# Fitting a nanobody to a helix and a strand of DecR

The surface this nanobody covered on DecR, a bacterial DNA-binding transcriptional activator, was made mainly of a helix, a neighbouring β-strand and the loop between them. It mixed charged side chains with aromatic and aliphatic ones.

Target sequence: MAKHDAASEPLDKFDRAILDLVQRDNTTPLRLMAEQVNLSTAAVQRRIKRMEERGVITGNVAIVDPTAVGRPITIIVEVMAERTSIEALEAMKAHFAVPEVQQCYYVTGEVDFVLVLTVASMQEYQALARRLFAENANVTWFKTIVALDRVKVGLDVPSMPGH

Starting nanobody: EVQLVESGGGVVQPGGSLRLSCAASGFTGEIYIMYWYRQAAGIERELIASIDDGGSIKYVDSVKGRFTISRDNSENTMYLQMNSLRAEDTGLYYCTALFLLRETGFLSEFRLYWGQGTLVTVSS

Co-folded model of the target and the binder:
């Protein structure tokens, strides 16, 4: 219902200011947000609800340190597919939608997919790479890149022009 | 530079046997797992057997009891003994290998390579 119309009504400066606040701390009280953006609390709440309904705000989740939960290894994987029909690619996208895969992108350039994984050990990764890539008949090639440091990892998006 | 070369394909009667070989060359590092795939005309490639560096073996149900995979690490060669062959076993048989590369005490790369395939025809 709301997820297709995010671009039909442009975001104004108040919407963008609210988005900056909630991306920093989703637990900021409505009263404090209202004071900072110069709106009533009812107006802020209405704008947030509308942005959720329209799909501008797509989720509200905690961000977890992978090391603290026993998954200290981050791996980037580049994957080439043999068949690139719509059906074959959708099957690969579904196959890659497992909990260890933090991000999966269908990309331009020399490869077809780039994945970001978090795992507890290299032994876990070996088993996962076997299942996701080596035993996948549509994968012709893949490359493992082990991250030495998570220098900057985040999902926040600058909402202001020129930000 | 890495090459996987399959051999041993041919024409055989139903109920007959063939032994496929896959020789790996031109590599540095370790071969972690080797696989056999097959592909019948007009069908997607099917994984049929695997063997890892510790000798752990898996088969797809349709070949269990008829096919035996083995590996000679000293010659970097994998074998597939195929017995009791059926018309539906006809196809192009591919060897694949997953290589483990270590540049430090830390795992640096996995690489997957495919051979060119060897044709098996079971005449019906």

All structures and binding outcomes here were predicted by a model, and none was measured in an assay. Each mutant was made from, and compared with, the best design so far, called the parent. Numbering runs sequentially along each chain, without an antibody scheme.

## 1. Y35→A/S50→H

The binder's Y35, in CDR1, rested against target helix residues A134 and E135, while S50 in CDR2 hydrogen-bonded to DecR's R130. The two mutations left the nanobody a weaker predicted binder. No reliable pose emerged, and either the lost ring or the disturbed hydrogen bond could have been responsible.

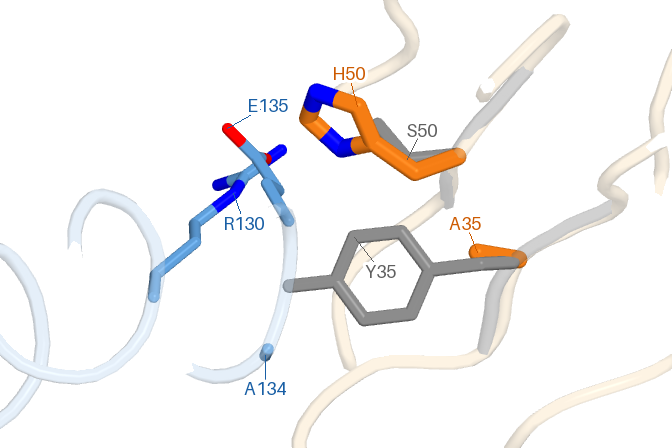
Y35→A/S50→H laid onto the parent's pose, with old side chains gray, new ones orange and target R130, A134 and E135 blue. Dashes in these pictures mark polar contacts in a single prediction; the discussion ignores those that don't recur across predictions.

## 2. Y35→R

Here the ring lying on DecR's A134 and E135 became a long, positive side chain. Introduced into the parent, Y35→R produced a loss in predicted binding. The pose was uncertain, but a possible charge pair with E135 seemingly could not replace aromatic packing.

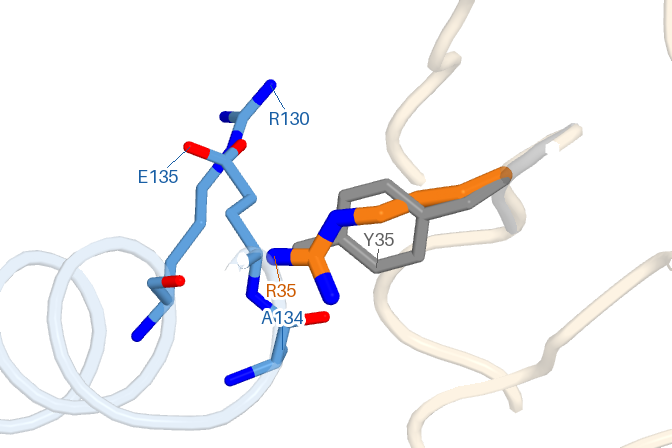
Y35→R laid onto the parent's pose, beside target R130, A134 and E135.

## 3. I33→Q/F110→S

I33 in CDR1 leaned on DecR's R130, and F110 in CDR3 on its Y125, Q126 and F142. Judged against the parent, the pair conferred diminished binding in the model. The binder could not be placed with confidence. Trading hydrophobic groups for polar ones probably cost packing, though neither mutation was tested alone.

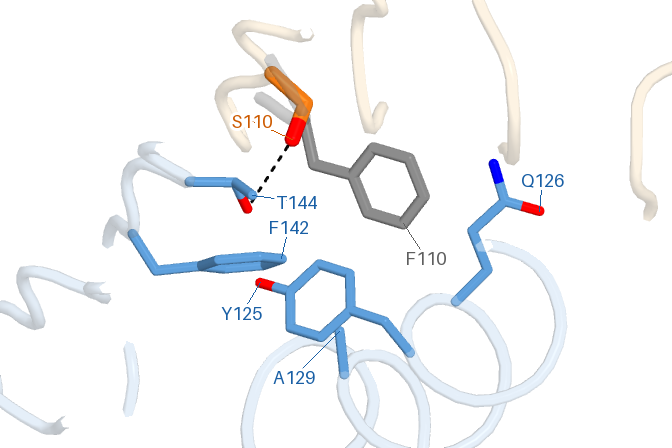
F110→S with target Y125, Q126, A129, F142 and T144.

## 4. D52→R/F106→H

D52 in CDR2 only grazed the target's R130, as F106 in CDR3 did the target's V146. This mutant reduced predicted binding and gave no dependable pose. Arginine may have repelled R130, or histidine may have been too polar beside valine.

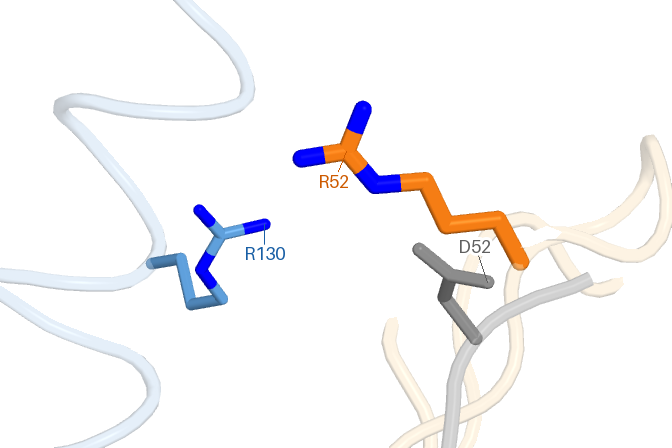
D52→R beside target R130.

## 5. Y35→F

This mutation removed just the hydroxyl from the ring against DecR's A134 and E135. Afterwards, the binder showed a large gain in predicted affinity and became the parent.

F35 kept both contacts. Nearby, the binder's D52 and K58 gained salt bridges to target R130 and E135 respectively, although its L112 lost contact with target F142. The site apparently suited a nonpolar ring, perhaps because burying a hydroxyl is costly without a good hydrogen-bond partner.

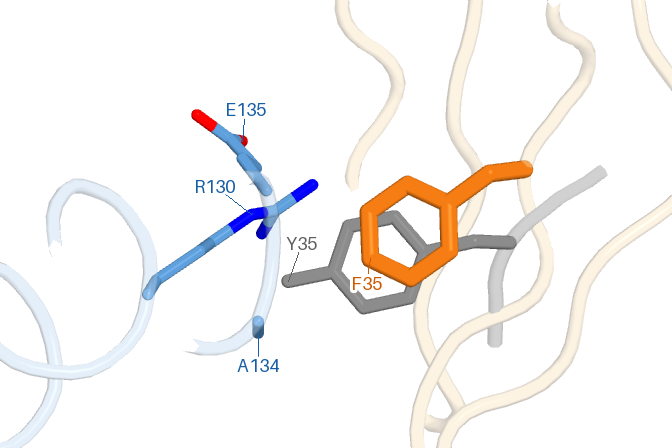
Y35→F with target R130, A134 and E135.

## 6. F106→I

In the new parent, F106 lay against DecR's V146 and L148 and shared a backbone hydrogen bond with V146. Isoleucine left the nanobody a much weaker predicted binder, with no trustworthy pose. Hydrophobicity alone seemed insufficient here.

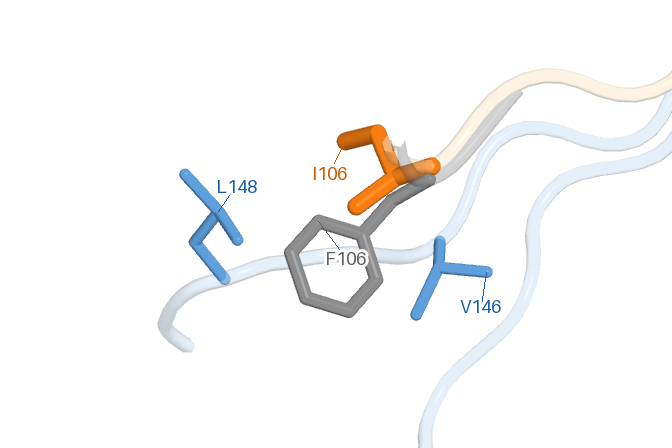
F106→I with target V146 and L148.

## 7. F106→L

Leucine, which branches farther from the backbone than isoleucine, replaced the same ring on target V146 and L148. It produced a large loss in computed binding.

L106 nevertheless kept the packing and the backbone bond. Elsewhere, binder R45 gained a salt bridge to target E82, and binder L112 slipped off target V139. These contacts did not explain so large a loss, though a flat ring may have covered the patch better.

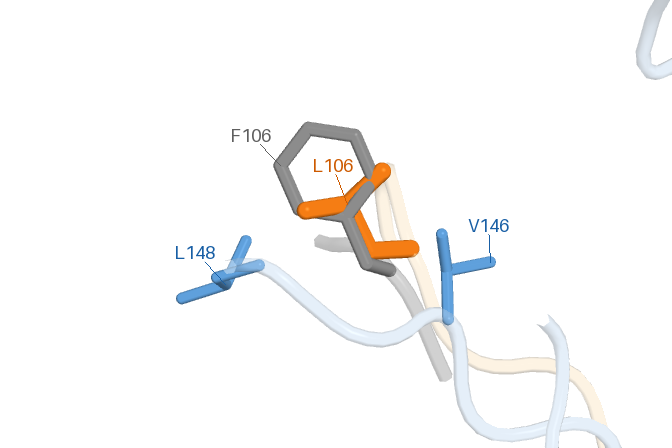
F106→L with target V146 and L148.

## 8. S50→Q/S108→Q

S50 hydrogen-bonded to DecR's R130, while S108 in CDR3 paired backbone to backbone with DecR's T144. Against the parent, the two glutamines conferred greatly diminished predicted binding. The model found no convincing pose, and one or both sites may have lacked room for a longer side chain.

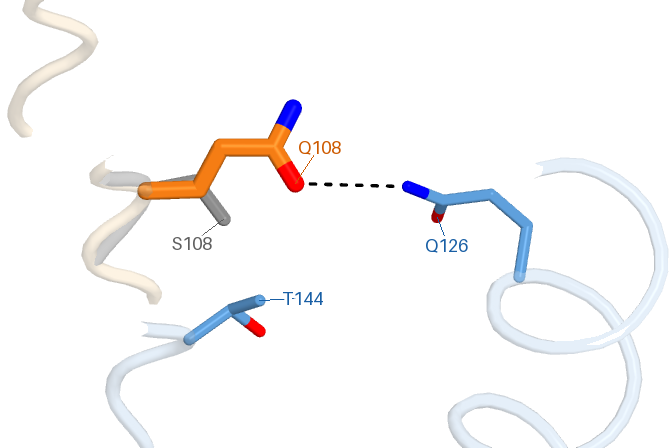
S108→Q with target Q126 and T144.

## 9. G29→H/Y32→H

Neither G29 nor Y32, both in CDR1, touched the target consistently. The two histidines improved predicted binding, and both were carried forward.

They made no lasting target contact either. The salt bridge from binder R45 to target E82 appeared, but it had also accompanied F106→L, so it was hardly a full explanation. One or both mutations may have acted through loop shape.

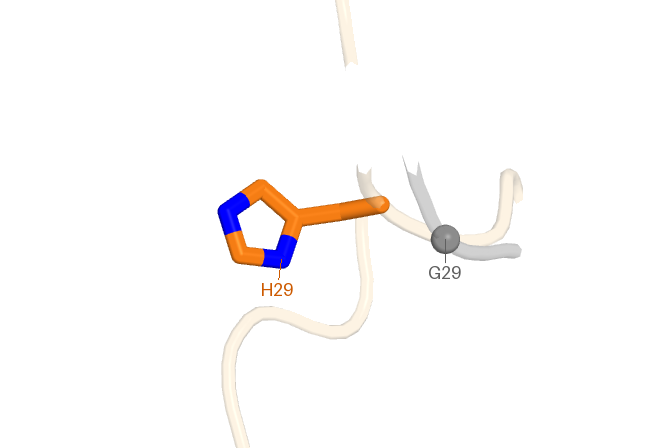
G29→H, with no target residue close enough to draw.

## 10. G105→A

G105 in CDR3 had no stable contact with DecR. With alanine there, the binder showed about the same predicted affinity as the parent, which was retained. A105 also found no steady partner, so the methyl seemed simply tolerated. Binder R45 moved away from the like-charged target R83, without evident benefit.

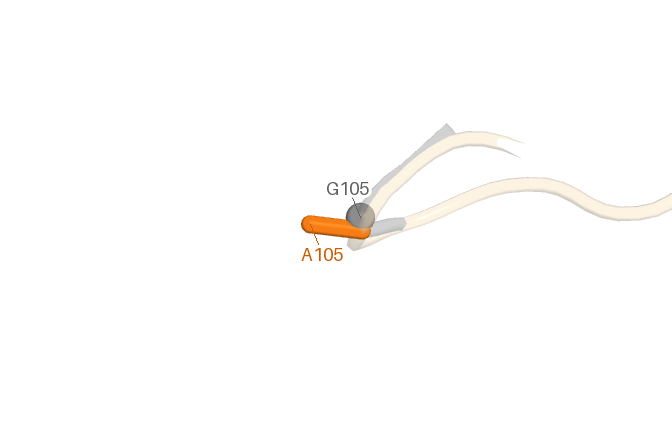
G105→A, with no target residue close enough to draw.

## 11. I33→W/R102→K

I33 touched the target's R130, and R102 in CDR3 sat near the target's similarly positive K143. The mutations left the nanobody a far weaker binder in the model.

W33 reached DecR's A134 as well as R130, while K102 made no regular contact. The binder lost R45's bridge to target E82 and L112's packing on target V139. The bulky tryptophan may have shifted the fit, but the lysine could not be excluded.

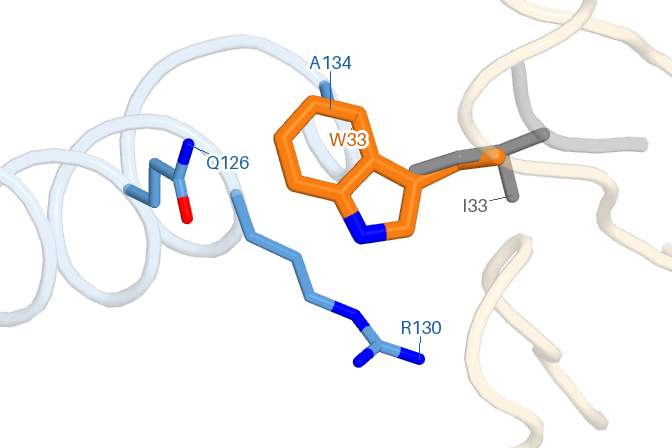
I33→W with target Q126, R130 and A134.

## 12. F106→E/R111→W

F106 covered DecR's V146 and L148, and R111, also in CDR3, lay against DecR's W141. Introduced together, the mutations produced a steep loss in predicted binding and an unresolved pose. A charge on that hydrophobic patch was a plausible cause, although R111→W may have contributed.

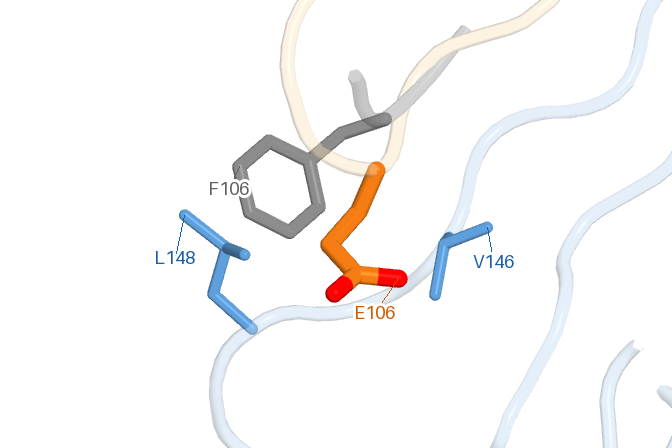
F106→E with target V146 and L148.

## 13. L107→R/R111→H

Along the target strand, the binder's L107 contacted K143 and its R111 contacted W141. Judged against the parent, this pair conferred sharply diminished modelled binding.

H111 stayed on W141, but R107 moved to target I145, possibly avoiding the positive K143. Binder Y37 also lost its packing on target A137, and binder R45 its bridge to target E82. The two mutations' effects could not be separated.

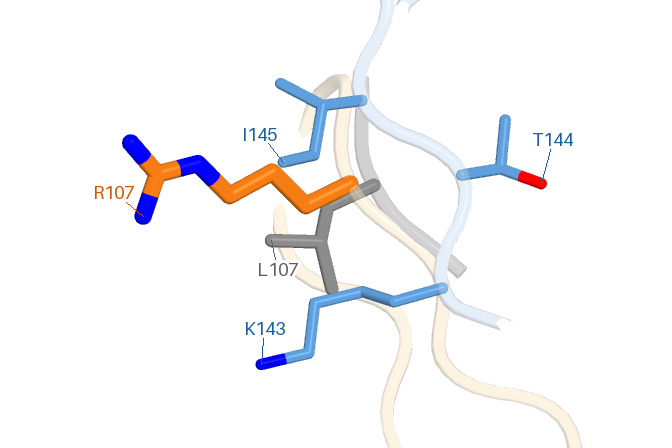
L107→R with target K143, T144 and I145.

## 14. L112→K

L112 in CDR3 nestled against DecR's V139 and T140, with a backbone hydrogen bond to T140. Lysine improved predicted binding, and this mutant became the parent.

K112 kept the T140 contacts and added hydrogen bonds to the target backbone at A134 and N136, while binder L98 gained packing on A134. Carbonyl oxygens at the end of a helix often lack partners, which probably made lysine's positive tip a good match.

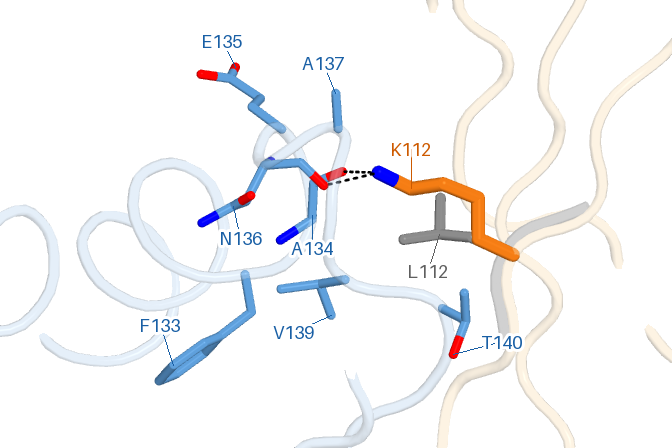
L112→K with target F133, A134, E135, N136, A137, V139 and T140.

## 15. F106→P

F106 still packed against target V146 and L148 and bonded to the backbone of V146. After the change to proline, the binder showed a loss in predicted affinity. P106 touched V146 but lost both L148 and the hydrogen bond, consistent with proline's shorter reach and missing backbone NH.

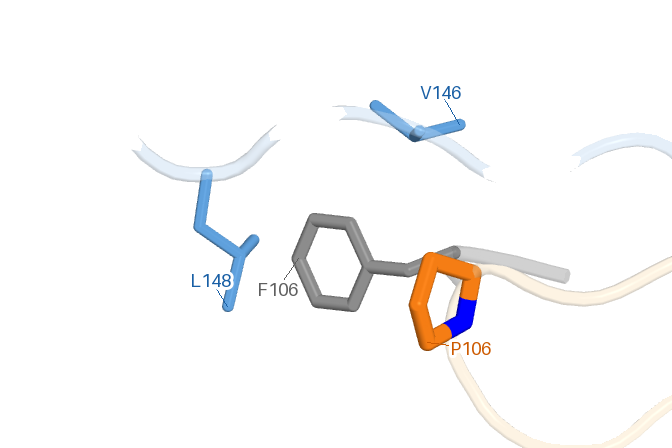
F106→P with target V146 and L148.

## What DecR wants from a binder

The best design came from mutant 14. It carried G29→H/Y32→H/Y35→F/L112→K, had a confidently modelled interface and was predicted to bind far better than the start.

Final nanobody: EVQLVESGGGVVQPGGSLRLSCAASGFTHEIHIMFWYRQAAGIERELIASIDDGGSIKYVDSVKGRFTISRDNSENTMYLQMNSLRAEDTGLYYCTALFLLRETGFLSEFRKYWGQGTLVTVSS

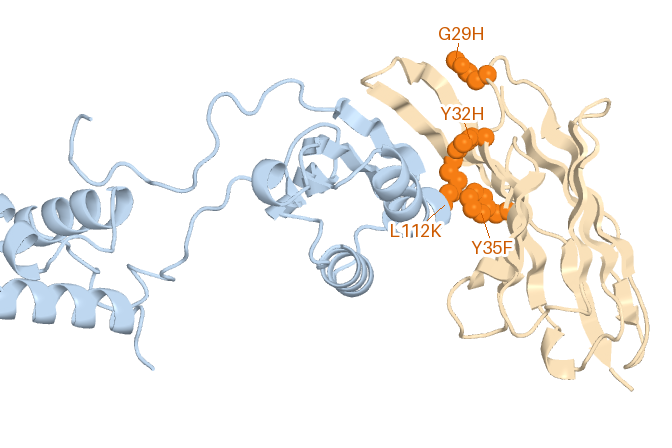
The final complex, with DecR pale blue, the binder pale orange and side chains that differ from the start as orange spheres.

Against DecR's helix, the predictions favored phenylalanine at binder position 35 and lysine at 112, with the binder's D52 and K58 pairing with target R130 and E135. Along DecR's strand, binder positions 106, 108, 110 and 112 made backbone hydrogen bonds, and phenylalanine was preferred over every replacement tried at 106. Histidines at 29 and 32 were favored as a pair, for unclear reasons.

The predictions argued against arginine at binder position 35 and aliphatic residues or proline at 106. Less certainly, since these changes came in pairs, they also disfavored enlarging 33, 50 or 108, placing a positive charge at 52 or 107, and removing the ring at 110.